Side-chain swaps in a minibinder against a Spirochaetaceae DUF4390 protein

The starting design was a helical minibinder of 63 residues, set with its first and fourth helices against the strands and loops of a DUF4390 domain-containing protein from a Spirochaetaceae bacterium. All structures and effects on binding described here were computed, and none was measured.

Target sequence: MRRNDSRGLLFTLRLLVLLTALSPPAAAQYAEVETRIGPRSISVAVELDYVGERVLQALADGMRSEITFTIRLYRSLGGPARLLGDRLVAEYHPSFIAYRDPFTREYVIESAVGTQRRIESAESFLQEFYSLAAFPVPTNTIADLDRHYLLCQVQLRPVRLVPALDFLGAVRTGDTVVTPWQRVELHAFGGRT

Starting binder sequence: MTFAQRLYEAMFDRDRDEARELASEVSEELADEFIAAIENGDSKEAAQLHLEIVFRYDEEEEQ

The predicted pose of the binder on its target:
């Protein structure tokens, strides 16, 4: 008779490991970046690969979510000069707020100037909210684009704290999602062929 | 602010008049398609049209 619970403990541990392995790793929270290089600008598309349930729950609870896409343009320093670190040429932080209208049940995405997009389905909302499309990075003053690269990062706050709470908590939460920086080399896409 | 940035802002803010005015500098046909994509909520097509309009505008400025 198995009075020793070691087999039950091992089964429970294996189940816990399996459940942990089934959770999307926090490292799966990454941004996919596509670029198209034109004569005077780079068109940048960024898409967050993340589950939607925390955002949808926060909006159902009457809270607001915030997403920020950070795009940095660097120039590589070649040879010995690379010891000085690469030069930041430009940086952009397009940011959006989302909430659910309790009367129409629409999802609303609001820009910094207050312009709104209204979307009925949760699936379409997440696709729109998690995406930055065709963001223009001017390059008209850059002569050697093939020596430049982009770093892109997404920061998602499924629950946007009011400023006072954000100040106090600075760090409140495992809810904030910050993707690793995604590097995009422009010399692979910057030549005119 | 560049043409690309102005067109992007008009697209996202759904400023139809500004978006049409800017896109029409390049092509009336592209402007019609662009506004239709914005109004239909086809964000992928709108982004592709934004890019095509911007690249064509920039090519004309280089010549």
């Amino acid at each position: 008779m198995r009075r020793n619970d070691s087999r039950g403990l091992l089964f429970t541990l294996r189940l816990l490991v399996l459940l942990t392995a089934l959770s999307p790793p926090a490292a799966a929270q990454y941004a996919e970046v596509e670029t198209r290089i034109g004569p005077r600008s780079i068109s940048v598309a960024v898409e967050l690969d993340y589950v939607g349930e925390r955002v949808l729950q926060a909006l159902a609870d009457g809270m607001r979510s915030e997403i920020t896409f950070t795009i940095r343009l660097y120039r590589s320093l070649g040879g010995p000069a690379r010891l000085l670190g690469d030069r930041l040429v430009a940086e952009y932080h397009p940011s959006f707020i989302a909430y659910r209208d309790p009367f129409t049940r629409e999802y609303v995405i609001e820009s910094a100037v207050g312009t709104q997009r209204r979307i009925e389905s949760a699936e379409s909302f997440l696709q729109e909210f998690y995406s930055l499309a065709a963001f223009p990075v001017p390059t008209n003053t850059i002569a050697d684009l093939d020596r430049h690269y982009l770093l892109c990062q997404v920061q998602l706050r499924p629950v946007r704290l009011v400023p006072a709470l954000d100040f106090l908590g600075a760090v409140r939460t495992g809810d904030t999602v910050v993707t690793p920086w995604q590097r995009v080399e422009l010399h692979a896409f910057g030549g005119r062929t | 602010m560049t043409f690309a940035q102005r067109l992007y802002e008009a697209m996202f803010d759904r400023d139809r008049d500004e978006a049409r005015e800017l896109a029409s500098e390049v092509s009336e046909e592209l402007a019609d398609e662009f506004i239709a994509a914005i109004e239909n909520g086809d964000s992928k097509e709108a982004a592709q049209l934004h890019l095509e309009i911007v690249f064509r505008y920039d090519e004309e400025e280089e010549q």

At the binder's front end, Thr2 rested on target Pro138, Ala4 and Gln5 on Pro136, and Tyr8 along Ala134 to Pro136. Binder Phe12 met target Phe96, Ser111 and Arg117, while Asp13 hydrogen-bonded to target Thr115. From the fourth helix, binder Ser43 hydrogen-bonded to target Glu128 and His50 touched target Ala134. Binder Leu51, Phe55 and Asp58 followed a target strand into the loop formed by Gly38, Pro39 and Arg40.

Each mutant was compared with its parent, the best design up to that point. Swaps always refer to binder residues.

The first mutant changed Asp58 to Glu, and predicted binding was much stronger. Aspartate had lain against target Pro39 and Arg40. Glutamate kept those contacts and added hydrogen bonds to the backbone of Arg40 and Ser41 and to the Ser41 side chain. Binder Glu61 also gained a salt bridge with Arg40. The two acids carry the same charge, so the extra methylene probably brought the carboxylate within reach of these partners. This mutant became the parent.

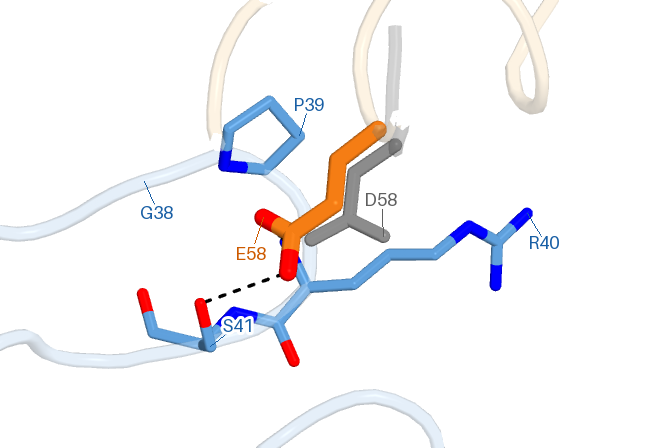
Asp58 to Glu beside target Gly38 to Ser41, with the old side chain in gray, the new one in orange and target residues in blue. Each close-up shows one of several predicted models, with close polar atoms joined by dashes; the text follows the consensus of the predictions, so the two can differ.

Swapping Glu58 to Lys together with Glu61 to Tyr was predicted to be severely damaging. No reliable binding arrangement emerged. Lysine cannot accept hydrogen bonds as the carboxylate did and would bring positive charge near target Arg40, while tyrosine cannot form the salt bridge. Either loss could have mattered, and the parent was kept.

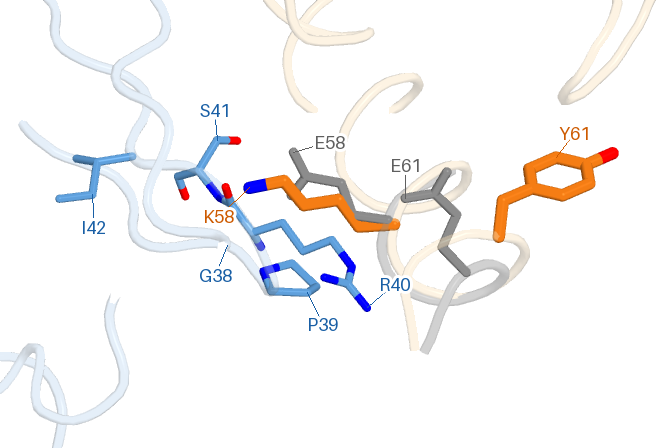
Glu58 to Lys and Glu61 to Tyr, overlaid on the parent's pose near target Gly38 to Ile42.

With Leu51 changed to Gln, in the fourth helix, computed binding went down sharply. Glutamine still touched target Arg36 and Ser43, and added a hydrogen bond to that serine. New polar contacts appeared elsewhere too, including salt bridges from binder Glu52 and Glu62 to target Arg36 and Arg40, respectively, but binder Phe55 lost touch with target Ile37. The site may prefer a nonpolar side chain, since an amide pays a price for shedding water. Extra polar contacts did not make a better design, and the swap was dropped.

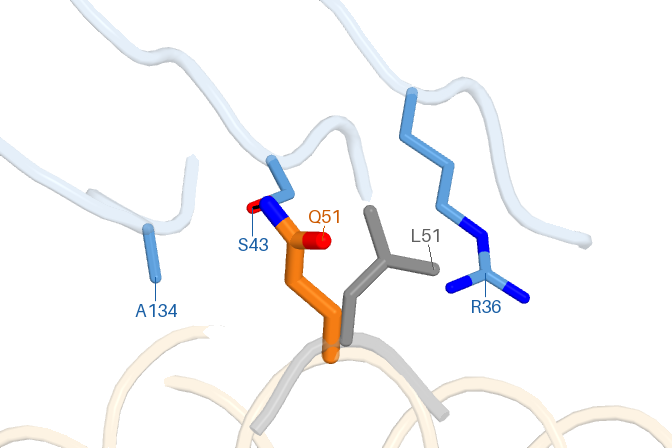
Leu51 to Gln with target Arg36, Ser43 and Ala134.

Replacing Glu62 with Ala, near the binder's end, was predicted to be tolerated, with essentially no change. Glutamate had leaned on target Pro39, whereas alanine only grazed Arg40, and binder Ser43 picked up a hydrogen bond to target Arg117. This side chain seemed to contribute little. The parent kept Glu62.

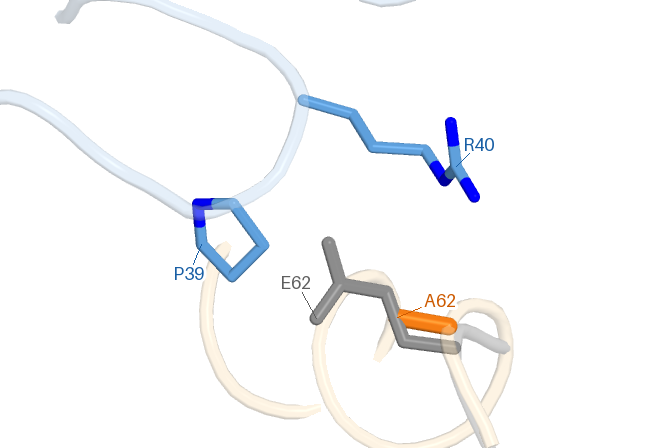
Glu62 to Ala next to target Pro39 and Arg40.

The next mutant combined Glu58 to Asp with Glu62 to Val, and was expected to reduce affinity greatly. Aspartate stayed against target Pro39 and Arg40 but made none of glutamate's hydrogen bonds, and the salt bridge from binder Glu61 disappeared. Valine touched Arg40 in place of Pro39. Because this undid the first swap, position 58 was the likelier cause, though valine was not tested alone. Neither swap was retained.

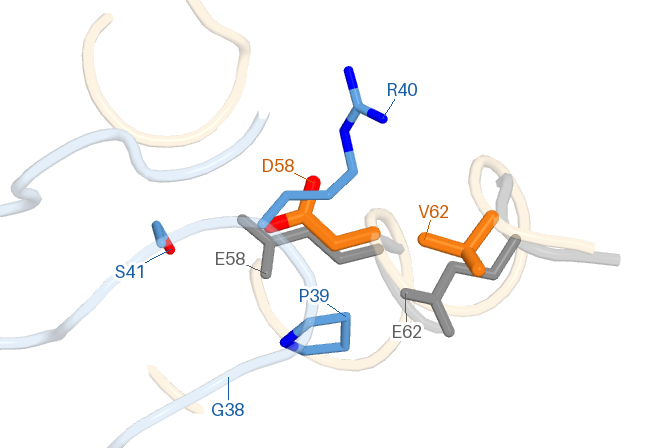
Glu58 to Asp and Glu62 to Val around target Gly38 to Ser41.

In the first helix, Ala4 to Leu was predicted to impair binding heavily. Alanine had sat against target Pro136, and with leucine the binder could not be placed with confidence. A small side chain lets a helix approach closely, so leucine may simply have been too bulky. Ala4 stayed.

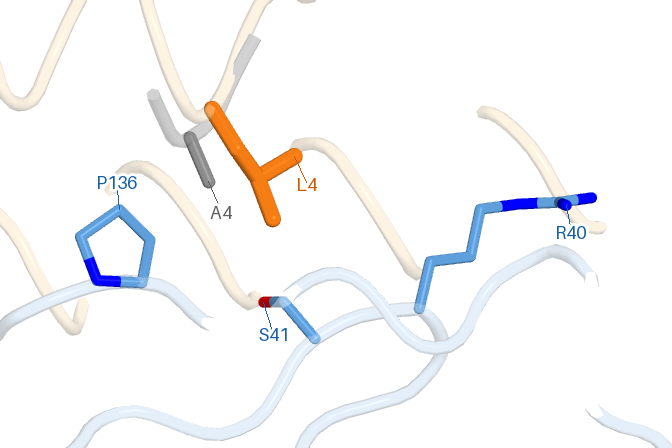
Ala4 to Leu, superimposed on the parent's pose with target Arg40, Ser41 and Pro136.

Predicted binding was weaker when Thr2 was swapped to Ser, in the loop preceding that helix. Threonine had rested on target Pro138, which serine scarcely reached, although binder Phe12 gained a contact with target Thr115. Threonine's methyl group probably supplied useful nonpolar surface for the proline ring, and the parent was unchanged.

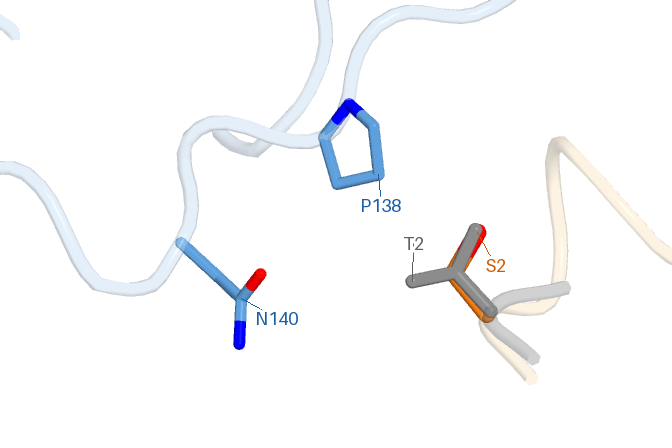
Thr2 to Ser near target Pro138 and Asn140.

Changing Phe55 to Asp and Glu62 to Arg sent computed binding far down. The complex had no dependable model. Phenylalanine had covered the target from Arg36 through Pro39, a broad surface that a small charged group would struggle to replace. Arginine at 62 might also have been repelled by target Arg40, so the blame could not be divided. Both swaps were discarded.

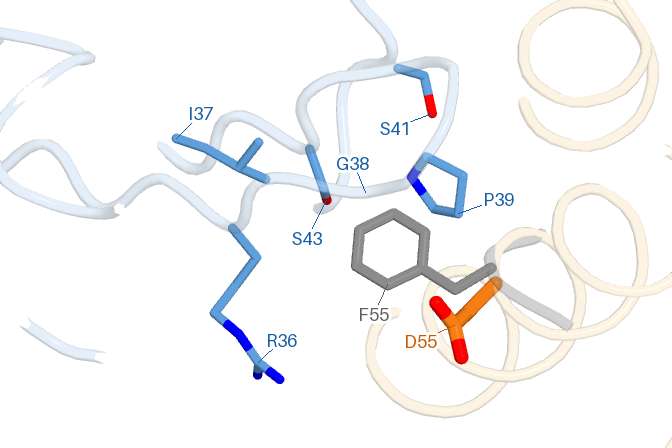
Phe55 to Asp, laid over the parent's pose with target Arg36 to Pro39, Ser41 and Ser43.

Glu58 to Ala was predicted to be highly damaging, and it left the binder's placement uncertain. A methyl group can make none of the hydrogen bonds that glutamate had formed with target Arg40 and Ser41. As a lone swap, this was more direct evidence that the modelled interface depended on Glu58, which was kept.

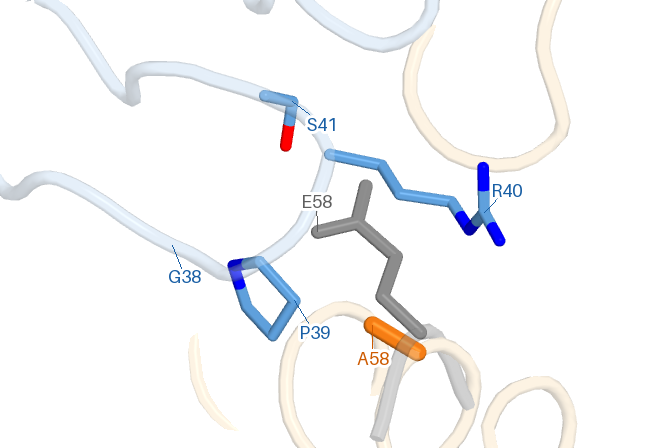
Glu58 to Ala, overlaid on the parent's pose beside target Gly38 to Ser41.

Pairing Met11 to Leu with Glu58 to Asp made predicted binding much weaker. Again no convincing complex was obtained. Methionine, in the first helix, had only brushed target Arg117 and Ala133, while shortening residue 58 presumably cost its hydrogen bonds. Earlier designs with Asp58 had still docked, so leucine may have added to the harm. The pair was set aside.

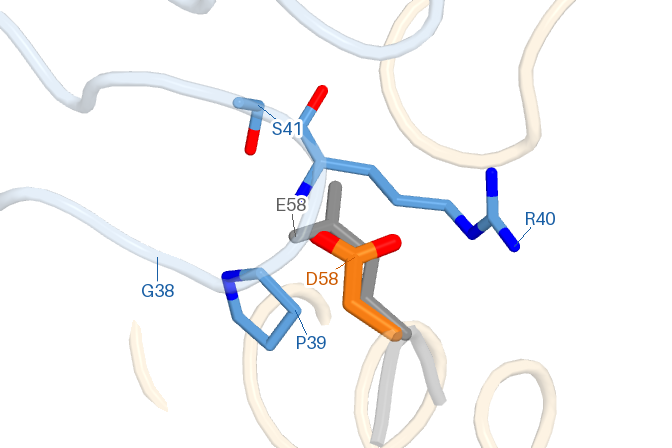
Glu58 to Asp, superimposed on the parent's pose near target Gly38 to Ser41.

Two neighbouring swaps in the fourth helix, His50 to Asn and Leu51 to Val, were together predicted to improve binding. Asparagine kept histidine's contact with target Ala134. Valine preserved leucine's contacts with target Arg36 and Ser43 and also reached Ala134, while binder Gln5 lost a contact with target Pro138. Smaller side chains may have let the helix settle more snugly, with position 51 remaining nonpolar. Neither swap could be credited alone, and both passed into the new parent.

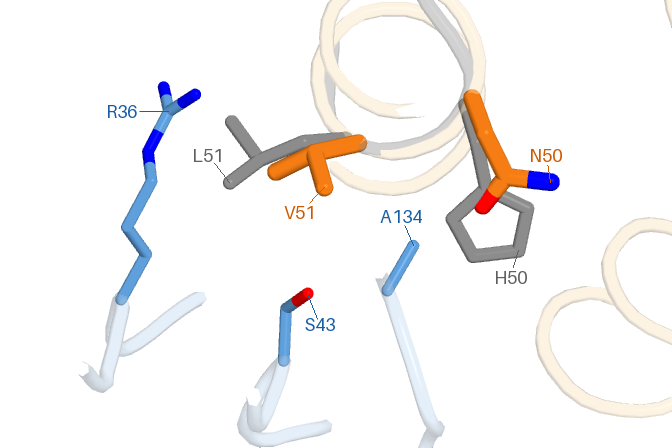
His50 to Asn and Leu51 to Val facing target Arg36, Ser43 and Ala134.

About a helical turn away, Ala47 to Val was expected to reduce affinity. Alanine had lightly touched target Ala133 and Ala134. Valine made fuller contact with Ala133, but binder Asn50 and Val51 both lost Ala134, and binder Ala4 lost target Pro136. The added bulk apparently propped the binder away from the surface, so Ala47 remained.

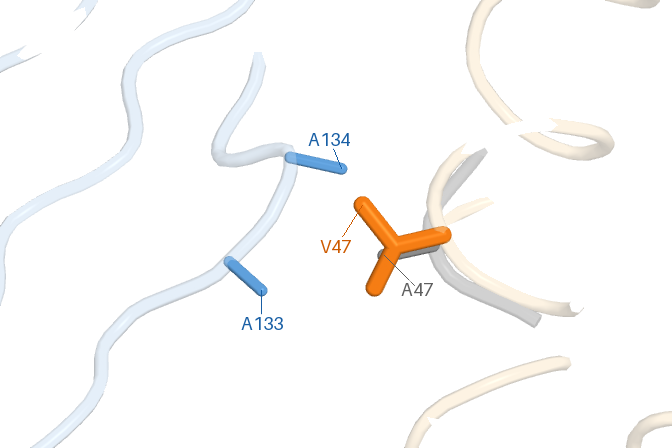
Ala47 to Val beside target Ala133 and Ala134.

For Val51 to Leu combined with Phe55 to Asp, computed binding fell steeply. No trustworthy bound structure was found. The mutant gave up both the valine that had reached target Ala134 and the ring that had covered Arg36 to Pro39. Leucine had been present in earlier docked designs, whereas both mutants carrying Asp55 lacked a clear placement, which cast suspicion on the loss of phenylalanine. The parent stood.

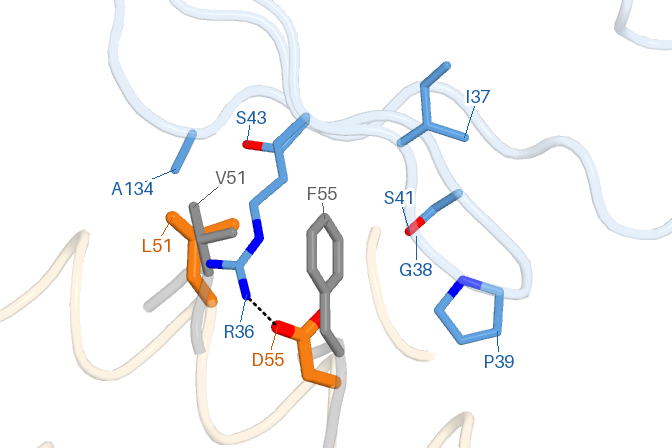
Phe55 to Asp and Val51 to Leu with target Arg36 to Pro39, Ser41, Ser43 and Ala134.

Swapping Glu58 to Met was predicted to impair binding greatly. Methionine reached target Pro39, Arg40 and Ser41 but formed no hydrogen bonds with them. Farther off, binder Thr2 and Gln5 lost their contacts with target Pro138 and Pro136, respectively. Taken with the aspartate and alanine results, this suggested that the site needed both length and a good hydrogen-bond acceptor. Glu58 was retained.

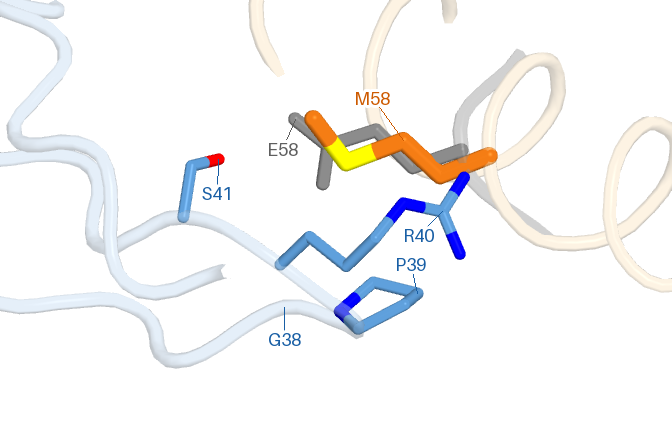
Glu58 to Met alongside target Gly38 to Ser41.

Phe12 to Trp, in the first helix, was expected to enhance affinity. Tryptophan kept phenylalanine's contacts with target Phe96, Ser111 and Arg117 and extended to Ile109, Glu110 and Thr115. Its backbone also formed a hydrogen bond with Arg117. The larger ring system probably filled this patch of strands more completely, and the swap was adopted.

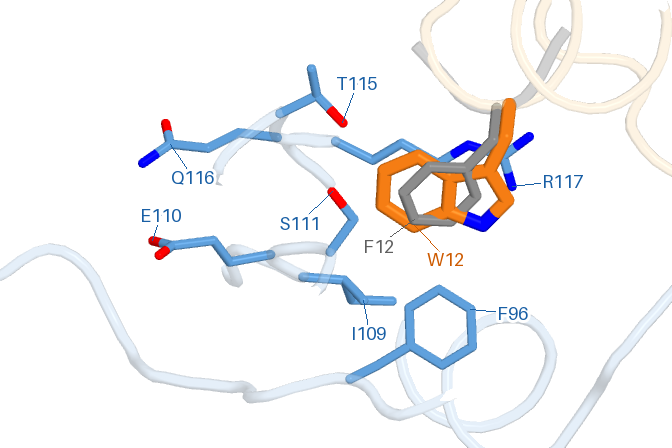
Phe12 to Trp among target Phe96, Ile109 to Ser111 and Thr115 to Arg117.

That mutant was the best design overall. It carried Phe12 to Trp, His50 to Asn, Leu51 to Val and Asp58 to Glu, with a confidently modelled interface and much stronger predicted binding than the starting design.

Final binder sequence: MTFAQRLYEAMWDRDRDEARELASEVSEELADEFIAAIENGDSKEAAQLNVEIVFRYEEEEEQ

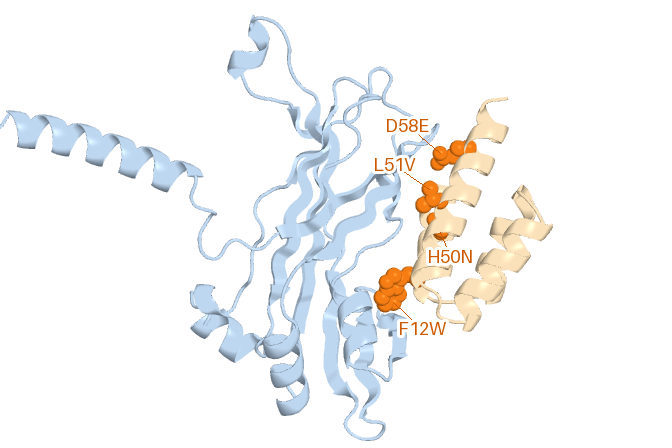
The whole final complex, with the target in pale blue, the binder in pale orange and side chains that differ from the start as orange spheres.

For this target, the predictions favored above all a glutamate at binder position 58, able to hydrogen-bond with target Arg40 and Ser41, with binder Glu61 nearby to pair with Arg40. They favored a large aromatic at 12, tryptophan over phenylalanine, for the patch around target Phe96 and Arg117. Keeping Phe55 over target Arg36 to Pro39 also looked important, although it was only ever changed alongside another residue. Near target Ala134 they preferred the compact pair of Asn50 and nonpolar Val51, and against target Pro138 they preferred threonine to serine at binder position 2. Binder Tyr8, Asp13 and Ser43 held their contacts in the final model but were never varied, and position 62 accepted alanine. The predictions argued against added bulk at 4 or 47, glutamine at 51, aspartate at 55, and any side chain at 58 that was too short or unable to accept those hydrogen bonds.